# Side chains at the interface of a minibinder and a DsbD-type protein

The surface covered by this 64-residue minibinder consisted mostly of loops, flanked by a short stretch of helix and parts of strands. It belonged to the target, a thiol:disulfide interchange protein DsbD N-terminal domain-containing protein from Acidobacteriota. Nothing was measured in a laboratory: every structure and every effect described here was computed.

Target sequence: MMKTFLAAGVLAATAAGADWSAPVEVRHDDQRCVTYRARAAGGYLSVEAVHDEGWHTYAFDNRVRALEKLAGRQSTGIDRPTELKVSGVELDGPWHQSAPKDASKPELLWFTWVFSGRAVFMAKLKGSAAGPVRISIRGQACTESTCKEINATLEVPAPDAGSGAPPAEWSGLIPVR

Starting binder sequence: MSLADKAAKFVEENIDNEEKMKELVKEIKKLPPEEFIAIAQKLQEKGYYLMGGKTIKREDEIFQ

Folding the sequences together gives this model.
């Protein structure tokens, strides 16, 4: 009777394939604010933003939304929108974002829309990746008492081959204006 | 001088002191909405912006 010792050491390829990127944490001192990760699969580029309790970030189109509400009046403040810049692959059309929550203070002429908890952003890919796919993330994360500037970069695992049906979450996202 | 003029002068003199900017924002947030608006708009005229409702930055630190 032969005893076979198969040590099935599964190497978790956390930075390879069509899976999610390594997460990137934005921190203010010792406090985690928001964690980003990205995935390029099935012809879509996806970004997940997970906010720690009390922290929020701002809609991609926060400025456009605010200008509409202001209707020519001058605002009282600036909430820096989320901005994603992609290299290594071309996008086909605008980003789509989770529906942001209205956090405006109209009596102060301050109009703003926020992400909290888990937010998802997606864009369609146009063609194949021309090189390593990277996403540069800019914006700000705030609580009621403080803000932290966001300046993060994601190294996105190589896109898988082919195109498929939209990811399940795609239909719930709103085009960025 | 109006309160907005006083706030703008304070900002011009202290803009590089982040703690003073945070403290100023805390104080102006206690004011009636009309006065808060007047101060924020005066600051914008001089190139200073309330950010996130927490601090004040120069226009060139925010915009290219």
């Amino acid at each position: 009777m032969m005893k076979t010792f198969l040590a099935a050491g599964v190497l978790a390829a956390t930075a390879a394939g069509a899976d999610w990127s390594a997460p990137v944490e934005v921190r203010h001192d010792d406090q985690r604010c928001v964690t980003y990760r990205a995935r390029a699969a099935g012809g879509y580029l996806s970004v997940e933003a997970v906010h720690d309790e009390g922290w929020h970030t701002y809609a991609f189109d926060n400025r456009v939304r605010a200008l509409e509400k202001l209707a020519g009046r001058q605002s009282t403040g600036i909430d820096r929108p989320t901005e994603l810049k992609v290299s290594g692959v071309e996008l086909d059309g605008p980003w789509h974002q989770s529906a942001p929550k209205d956090a405006s203070k109209p009596e102060l002429l301050w109009f703003t829309w926020v992400f909290s908890g888990r937010a998802v952003f997606m864009a369609k890919l146009k063609g194949s990746a021309a090189g390593p796919v990277r996403i540069s993330i800019r914006g700000q994360a705030c609580t009621e008492s403080t803000c932290k500037e966001i300046n993060a970069t994601l190294e996105v695992p190589a896109p898988d081959a082919g195109s498929g049906a939209p990811p399940a979450e795609w239909s719930g996202l709103i085009p960025v204006r | 001088m109006s309160l907005a003029d006083k706030a703008a002068k304070f900002v011009e003199e202290n803009i590089d002191n982040e703690e003073k900017m945070k403290e100023l924002v805390k104080e102006i947030k206690k004011l009636p909405p009309e006065e808060f608006i007047a101060i924020a708009q005066k600051l914008q005229e001089k190139g200073y912006y309330l950010m996130g409702g927490k601090t004040i930055k120069r226009e060139d630190e925010i915009f290219q």

In the starting model, the binder's helix 3 lay against the target's Gln74 to Thr76 and Leu108 to Trp110. The binder's strand and the following loop ran past target Ile78 and Asp79 toward Thr143 to Cys147, while its helix 4 also rested on Ile78. Each trial made substitutions in the parent, meaning the best design so far. In the contacts below, the residue making a contact is the binder's and its partner is the target's.

## Helix 3 and the target's Gln74, Thr76 and Leu108

In trial 1, p.Phe36Trp likely lost to the parent on binding. Phe36 had packed against the target's Thr76, Leu108 and Trp110. Tryptophan kept Thr76 and Leu108 but not Trp110, and a new contact from binder Tyr49 to target Gly77 did not compensate. The larger ring probably fitted this patch less well, and the starting design remained the parent.

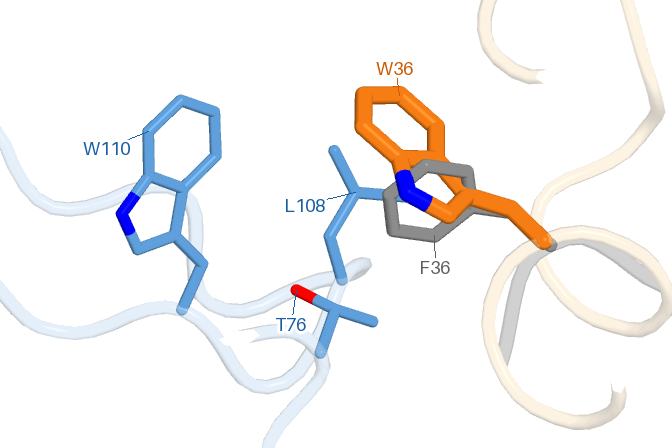
The p.Phe36Trp site, with the old side chain in gray, the new one in orange and target Thr76, Leu108 and Trp110 in blue. Here and below, any dashes link polar atoms that lie close in one sampled model; the description keeps to bonds found in a majority of the models.

The verdict on trial 2, p.Gln41Met/p.Gln44Glu/p.Leu50Ile, was greatly reduced predicted binding. In the parent, Gln41 hydrogen-bonded to the backbone of target Gln74, and Gln44 to Gln74 and the Ser75 backbone. Leu50 paired its backbone with that of Ile78 and leaned on Trp110. The variant could not be placed reliably on the target, so no single substitution could be blamed.

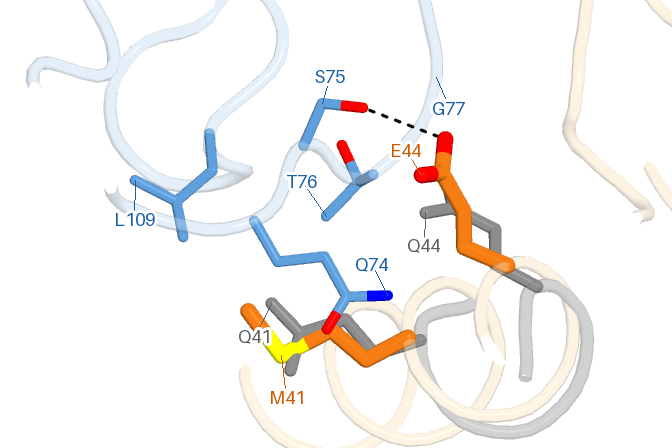
The p.Gln41Met and p.Gln44Glu sites with target Gln74, Ser75, Thr76, Gly77 and Leu109.

Trial 3 put p.Gln41Glu alone into the binder, and this sharply weakened modelled binding. No dependable arrangement of the complex emerged. Glutamate has nearly the shape of glutamine, but it carries a negative charge and lacks the amide's hydrogen bond donor. That may have made it a poor partner for the backbone of target Gln74.

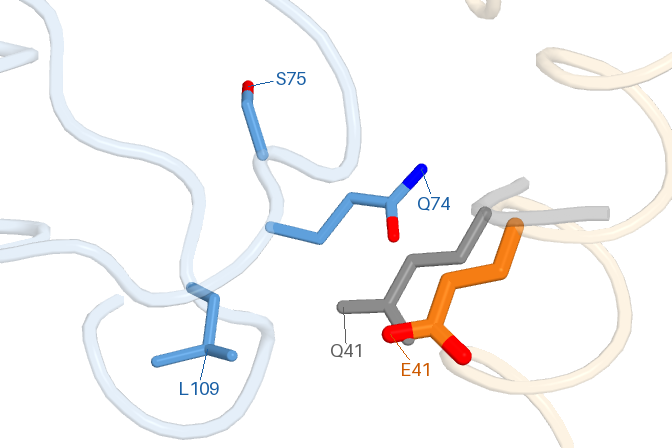
The p.Gln41Glu site with target Gln74, Ser75 and Leu109.

In trial 4, p.Pro33Thr/p.Phe36Met/p.Gln41Glu likely lost heavily to the parent on binding. Pro33 and Phe36 had both rested on target Leu108, but the variant's position was too uncertain to read new contacts. Since p.Gln41Glu had done similar damage by itself, little could be learned about the other two substitutions.

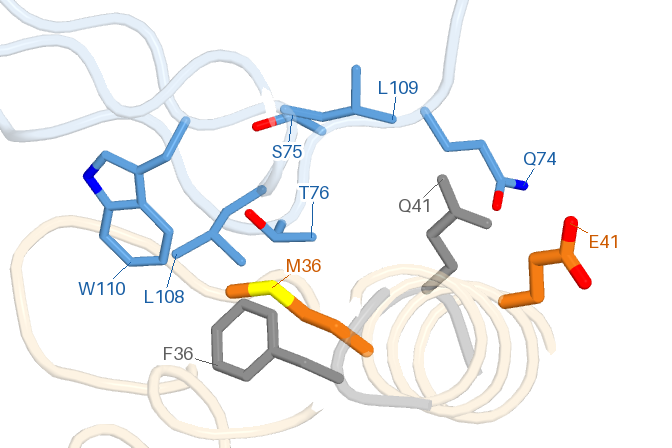
The p.Phe36Met and p.Gln41Glu sites with target Gln74 to Thr76 and Leu108 to Trp110.

## The strand, its loop and the flanking helices

For trial 5, p.Met51Thr, the verdict was improved predicted binding. Met51, in the binder's strand, had only grazed the target's Ile78 and Gln140. Threonine hydrogen-bonded to the Ile78 backbone and to Gln140. Its short side chain, which bears a hydroxyl and favors strands, apparently reached polar partners that methionine had left unused. Elsewhere, binder Lys22 gained a hydrogen bond to target Thr146, Lys54 stopped packing on that residue, and binder Phe63 met target Arg63. This design became the parent.

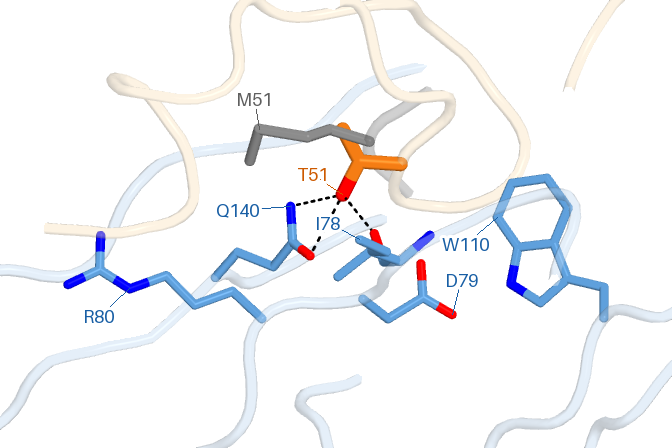
The p.Met51Thr site with target Ile78, Asp79, Arg80, Trp110 and Gln140.

In trial 6, p.Pro33Ala in the binder left expected binding about as it was. Pro33, in helix 3, had packed against target Leu108, whereas the smaller alanine merely brushed Glu107 and Leu108. This suggested that the proline's contact contributed little. The substitution was not carried forward.

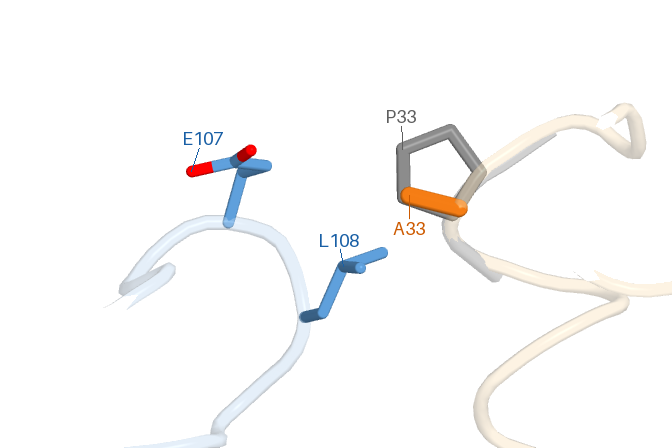
The p.Pro33Ala site with target Glu107 and Leu108.

In trial 7, p.Lys54Pro likely beat the parent on binding. Lys54, in the loop after the strand, had packed against the target's Glu144 and Ser145 and formed a salt bridge with Glu144. Proline made only glancing contact with Trp110 and Glu144, so the contacts did not explain the gain. One possibility is that proline, which restricts the backbone, held the loop in a useful shape. The new parent carried p.Met51Thr/p.Lys54Pro.

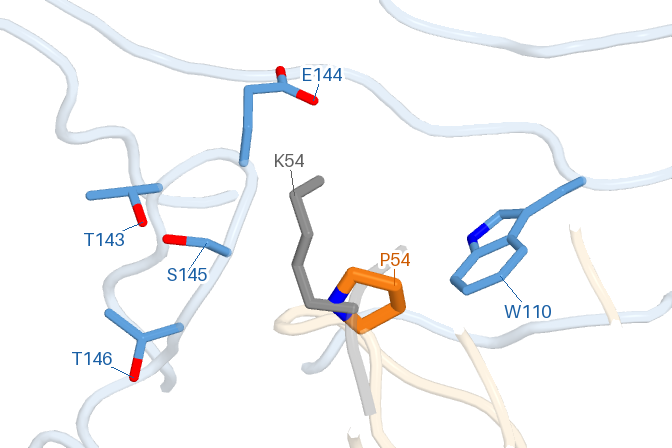
The p.Lys54Pro site with target Trp110 and Thr143 to Thr146.

The call on trial 8, p.Gly53Leu/p.Ile62Val/p.Phe63Ser, was much poorer predicted binding. Gly53 had formed backbone hydrogen bonds with the target's Ser145 and Thr146; leucine lost them and lay against His56. In helix 4, Val62 made only light contacts, as Ile62 had, and Ser63 gave up the packing of Phe63 on Ile78. Binder Thr51 gained a hydrogen bond to Asp79. A disturbed loop, lost hydrophobic cover or both could account for the drop, and the parent stayed.

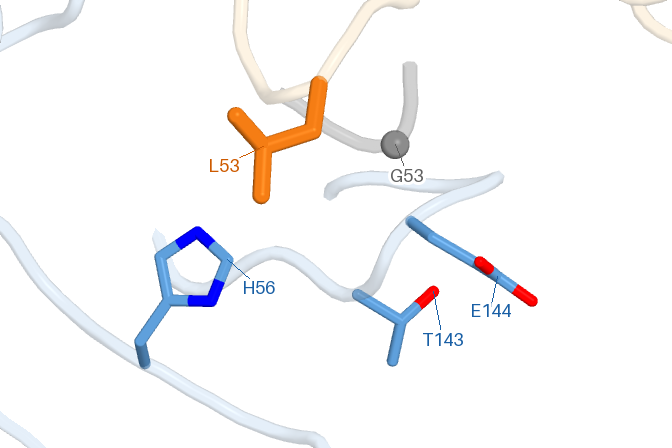
The p.Gly53Leu site with target His56, Thr143 and Glu144, the old binder being overlaid on the new pose.

In trial 9, p.Glu59Tyr in helix 4 of the binder left modelled binding essentially unchanged. Glu59 had no lasting contact with the target. Tyrosine hydrogen-bonded to target Arg63 and packed on Ile78, while binder Ile62 and Phe63 gained contacts with Arg80. A fuller interface thus did not guarantee a better prediction, and the substitution was not adopted from this trial.

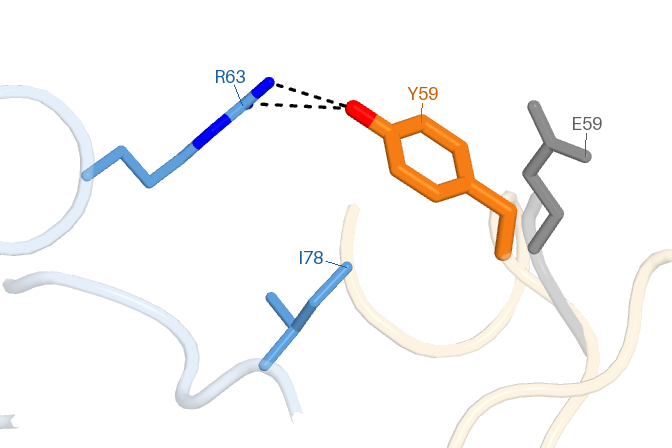
The p.Glu59Tyr site with target Arg63 and Ile78.

In trial 10, p.Ile37Val/p.Leu50Lys/p.Gly52Leu likely fell far behind the parent on binding. Val37 kept the target's Thr76 and Leu108 but no longer reached Leu109. Lys50 still lay on Trp110 but lost the backbone pairing with Ile78, and Leu52 lost the glycine's backbone hydrogen bond to Asp79. Binder Thr51 and Phe63 also let go of Ile78, although Pro54 gained packing on Ser145 and Thr146. The strand seemed to have loosened from the target, for reasons not traceable to one substitution, and the parent was kept.

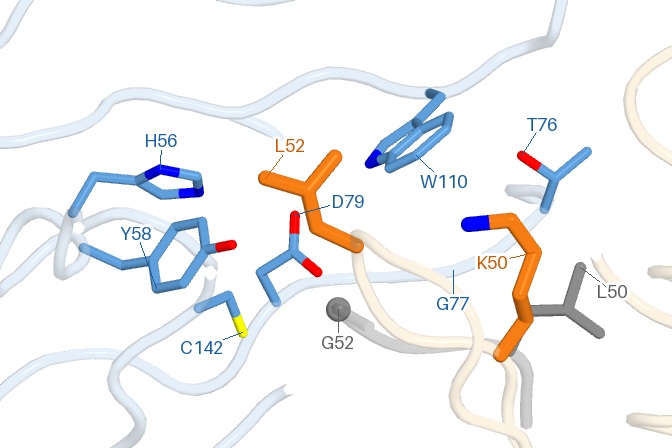
The p.Leu50Lys and p.Gly52Leu sites with target His56, Tyr58, Thr76, Gly77, Asp79, Trp110 and Cys142.

## Phe36 and the glutamines of helix 3

The verdict on trial 11, p.Phe36Glu, was severely reduced predicted binding. In this parent, Phe36 packed on the target's Thr76 and Leu108; with glutamate, the binder found no reliable placement. A charge probably suited this largely nonpolar patch badly. Together with the tryptophan result, this pointed to a need for both hydrophobicity and the right size.

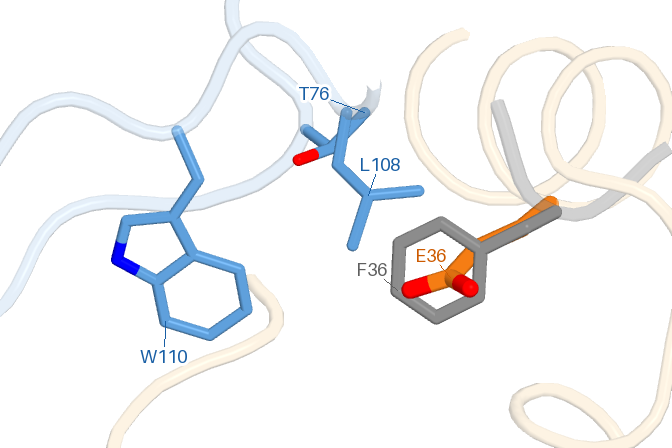
The p.Phe36Glu site with target Thr76, Leu108 and Trp110.

In trial 12, p.Gln44Arg in the binder greatly weakened expected binding. Gln44 had hydrogen-bonded to target Gln74 and to the Ser75 backbone. Arginine kept the backbone bond and added another to Ser75, but only packed against Gln74. The contacts hardly explained so large a drop, though the longer, charged side chain may have fitted less well than a neutral amide.

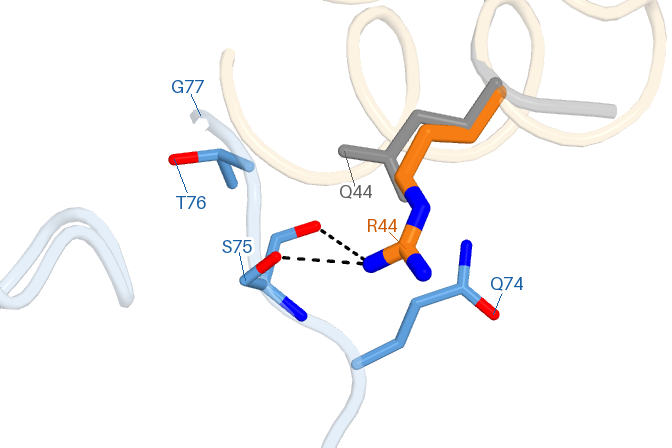
The p.Gln44Arg site with target Gln74, Ser75, Thr76 and Gly77.

In trial 13, p.Gln41Met likely lost to the parent on binding. Methionine packed against the target's Gln74 and Thr76, and binder Gln44 gained a hydrogen bond to the Thr76 backbone. However, the bond from position 41 to the Gln74 backbone was gone, and the added contacts apparently did not replace it.

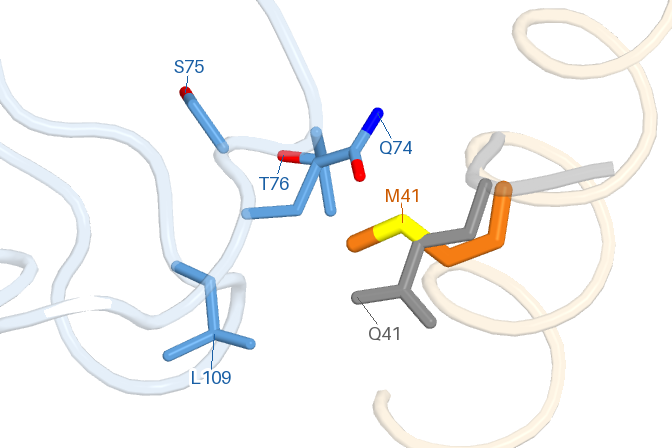
The p.Gln41Met site with target Gln74, Ser75, Thr76 and Leu109.

For trial 14, p.Gln41Thr, the verdict was reduced predicted binding. Threonine scarcely reached target Gln74 and made no hydrogen bond to its backbone. The three replacements tried at position 41 suggested a common requirement, a hydrogen bond donor with enough reach: glutamate and methionine lacked the donor, and threonine lacked the length. None of these helix 3 variants displaced the parent.

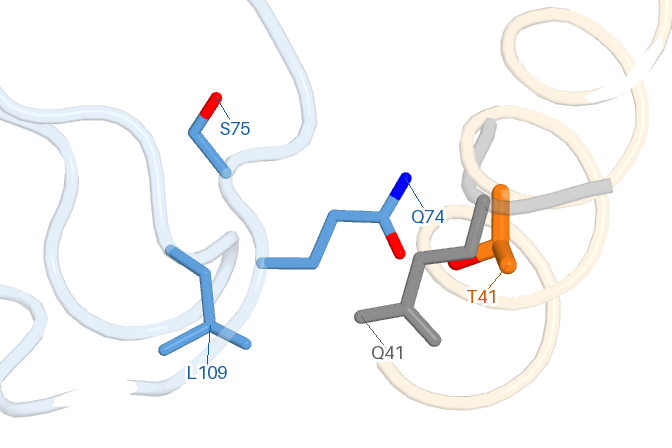
The p.Gln41Thr site with target Gln74, Ser75 and Leu109.

## Across the helices and the glycine loop

In trial 15, p.Phe36Asp/p.Ile37Leu/p.Gly52Glu in the binder drastically weakened modelled binding. The variant had no trustworthy position on the target. Aspartate put a charge where Phe36 had covered Thr76 and Leu108, leucine reshaped the neighboring hydrophobic contact, and glutamate replaced the glycine that bonded to the acidic Asp79. Either new charge could have been harmful, but their effects were not separated.

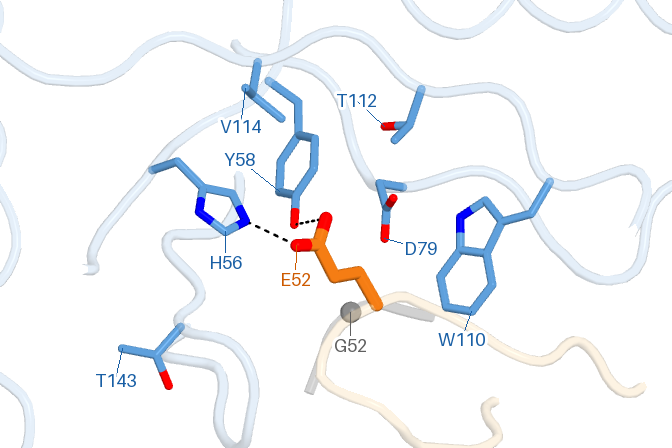
The p.Gly52Glu site with target His56, Tyr58, Asp79, Trp110, Thr112, Val114 and Thr143.

In trial 16, p.Phe36Leu/p.Ile37Met/p.Ile62Tyr likely lost to the parent on binding by a wide margin. Leu36 only skimmed the target's Thr76 and Leu108, Met37 lost Thr76, and binder Gln41 lost its bond to the Gln74 backbone. Tyr62 packed on Ile78, Asp79 and Arg80, far more than isoleucine had, and both it and Thr51 gained hydrogen bonds to Asp79. These gains apparently could not offset a looser helix 3.

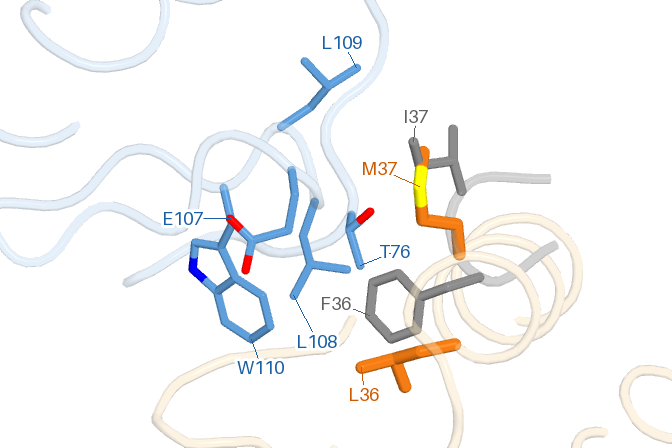
The p.Phe36Leu and p.Ile37Met sites with target Thr76 and Glu107 to Trp110.

The call on trial 17, p.Ile37Thr/p.Leu50Phe/p.Gly53Thr, was far weaker predicted binding. Thr37 kept target Thr76 but lost Leu108 and Leu109, and binder Gln41 again lost its backbone partner. Phe50 preserved the leucine's contacts with Ile78 and Trp110. Thr53 packed along Thr143 to Ser145 without the glycine's backbone hydrogen bonds. Either helix 3 or the loop could have been responsible, and the parent stood.

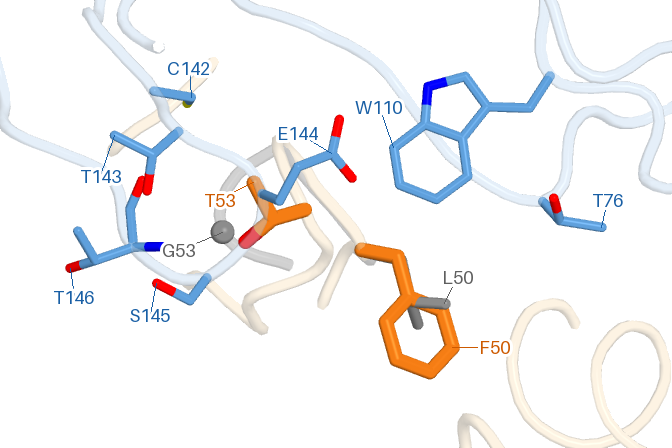
The p.Leu50Phe and p.Gly53Thr sites with target Thr76, Trp110 and Cys142 to Thr146.

In trial 18, p.Met1Gln/p.Glu34Lys/p.Glu59Tyr in the binder strengthened predicted binding. Positions 1 and 34 had no persistent contact with the target before or after. Tyr59 packed on target Ile78, and Pro54 gained packing on Ser145, Thr146 and Cys147. Because p.Glu59Tyr alone had tied with this same parent, the gain could not be credited to the tyrosine by itself. Indirect effects on the binder's shape or charge were possible but unproven. All three substitutions were kept.

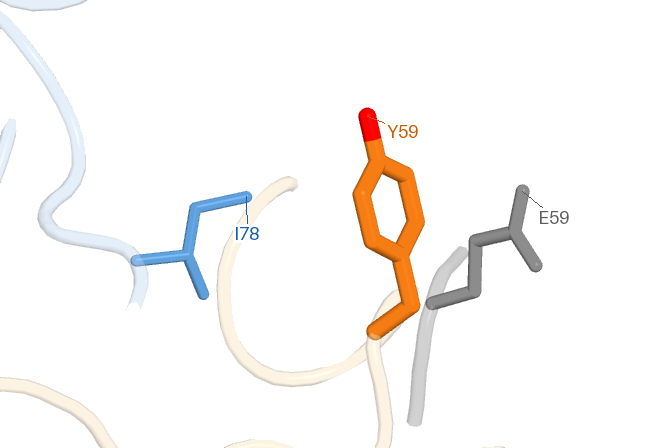
The p.Glu59Tyr site with target Ile78.

## The whole interface

The best design overall was that of trial 18, carrying p.Met1Gln/p.Glu34Lys/p.Met51Thr/p.Lys54Pro/p.Glu59Tyr. Its interface was modelled with confidence, and its predicted binding was far better than that of the starting design.

Final binder sequence: QSLADKAAKFVEENIDNEEKMKELVKEIKKLPPKEFIAIAQKLQEKGYYLTGGPTIKRYDEIFQ

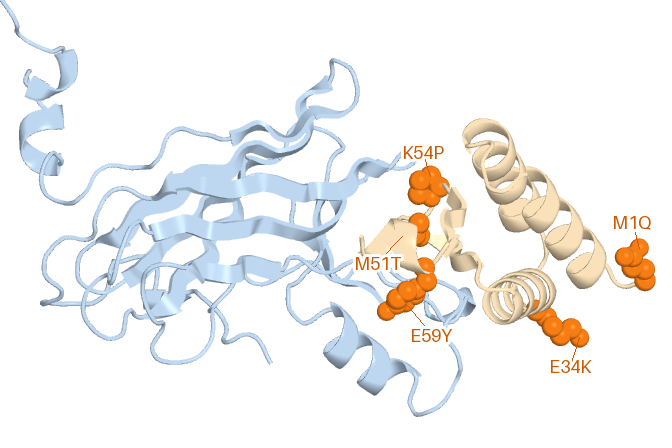
The whole final complex, with the target in pale blue, the binder in pale orange and the side chains that differ from the start as orange spheres.

On the binder's helix 3, the predictions favored phenylalanine at 36 and neutral glutamines at 41 and 44. Phe36 joined Ile37 in covering the target's patch of Thr76, Leu108, Leu109 and Trp110, while the glutamines bonded to Gln74 and Ser75. Position 33 tolerated alanine. Along the strand and loop, the predictions favored Leu50 paired with target Ile78, a small hydroxyl-bearing threonine at 51 to reach Ile78 and Gln140, and proline at 54 beside Glu144 to Cys147. Tyr59 and Phe63 gave Ile78 aromatic cover in the best design, though neither was shown to help alone.

The predictions argued against a larger ring or an acid at binder position 36, against losing the amide at 41, and against arginine at 44. They also favored leaving Ile37, Leu50, Gly52 and Gly53 in place, with less certainty, since these were only ever changed in combination. Above all, they favored preserving the hydrogen bonds to the target's backbone and the close fit of helix 3 over adding contacts at their expense.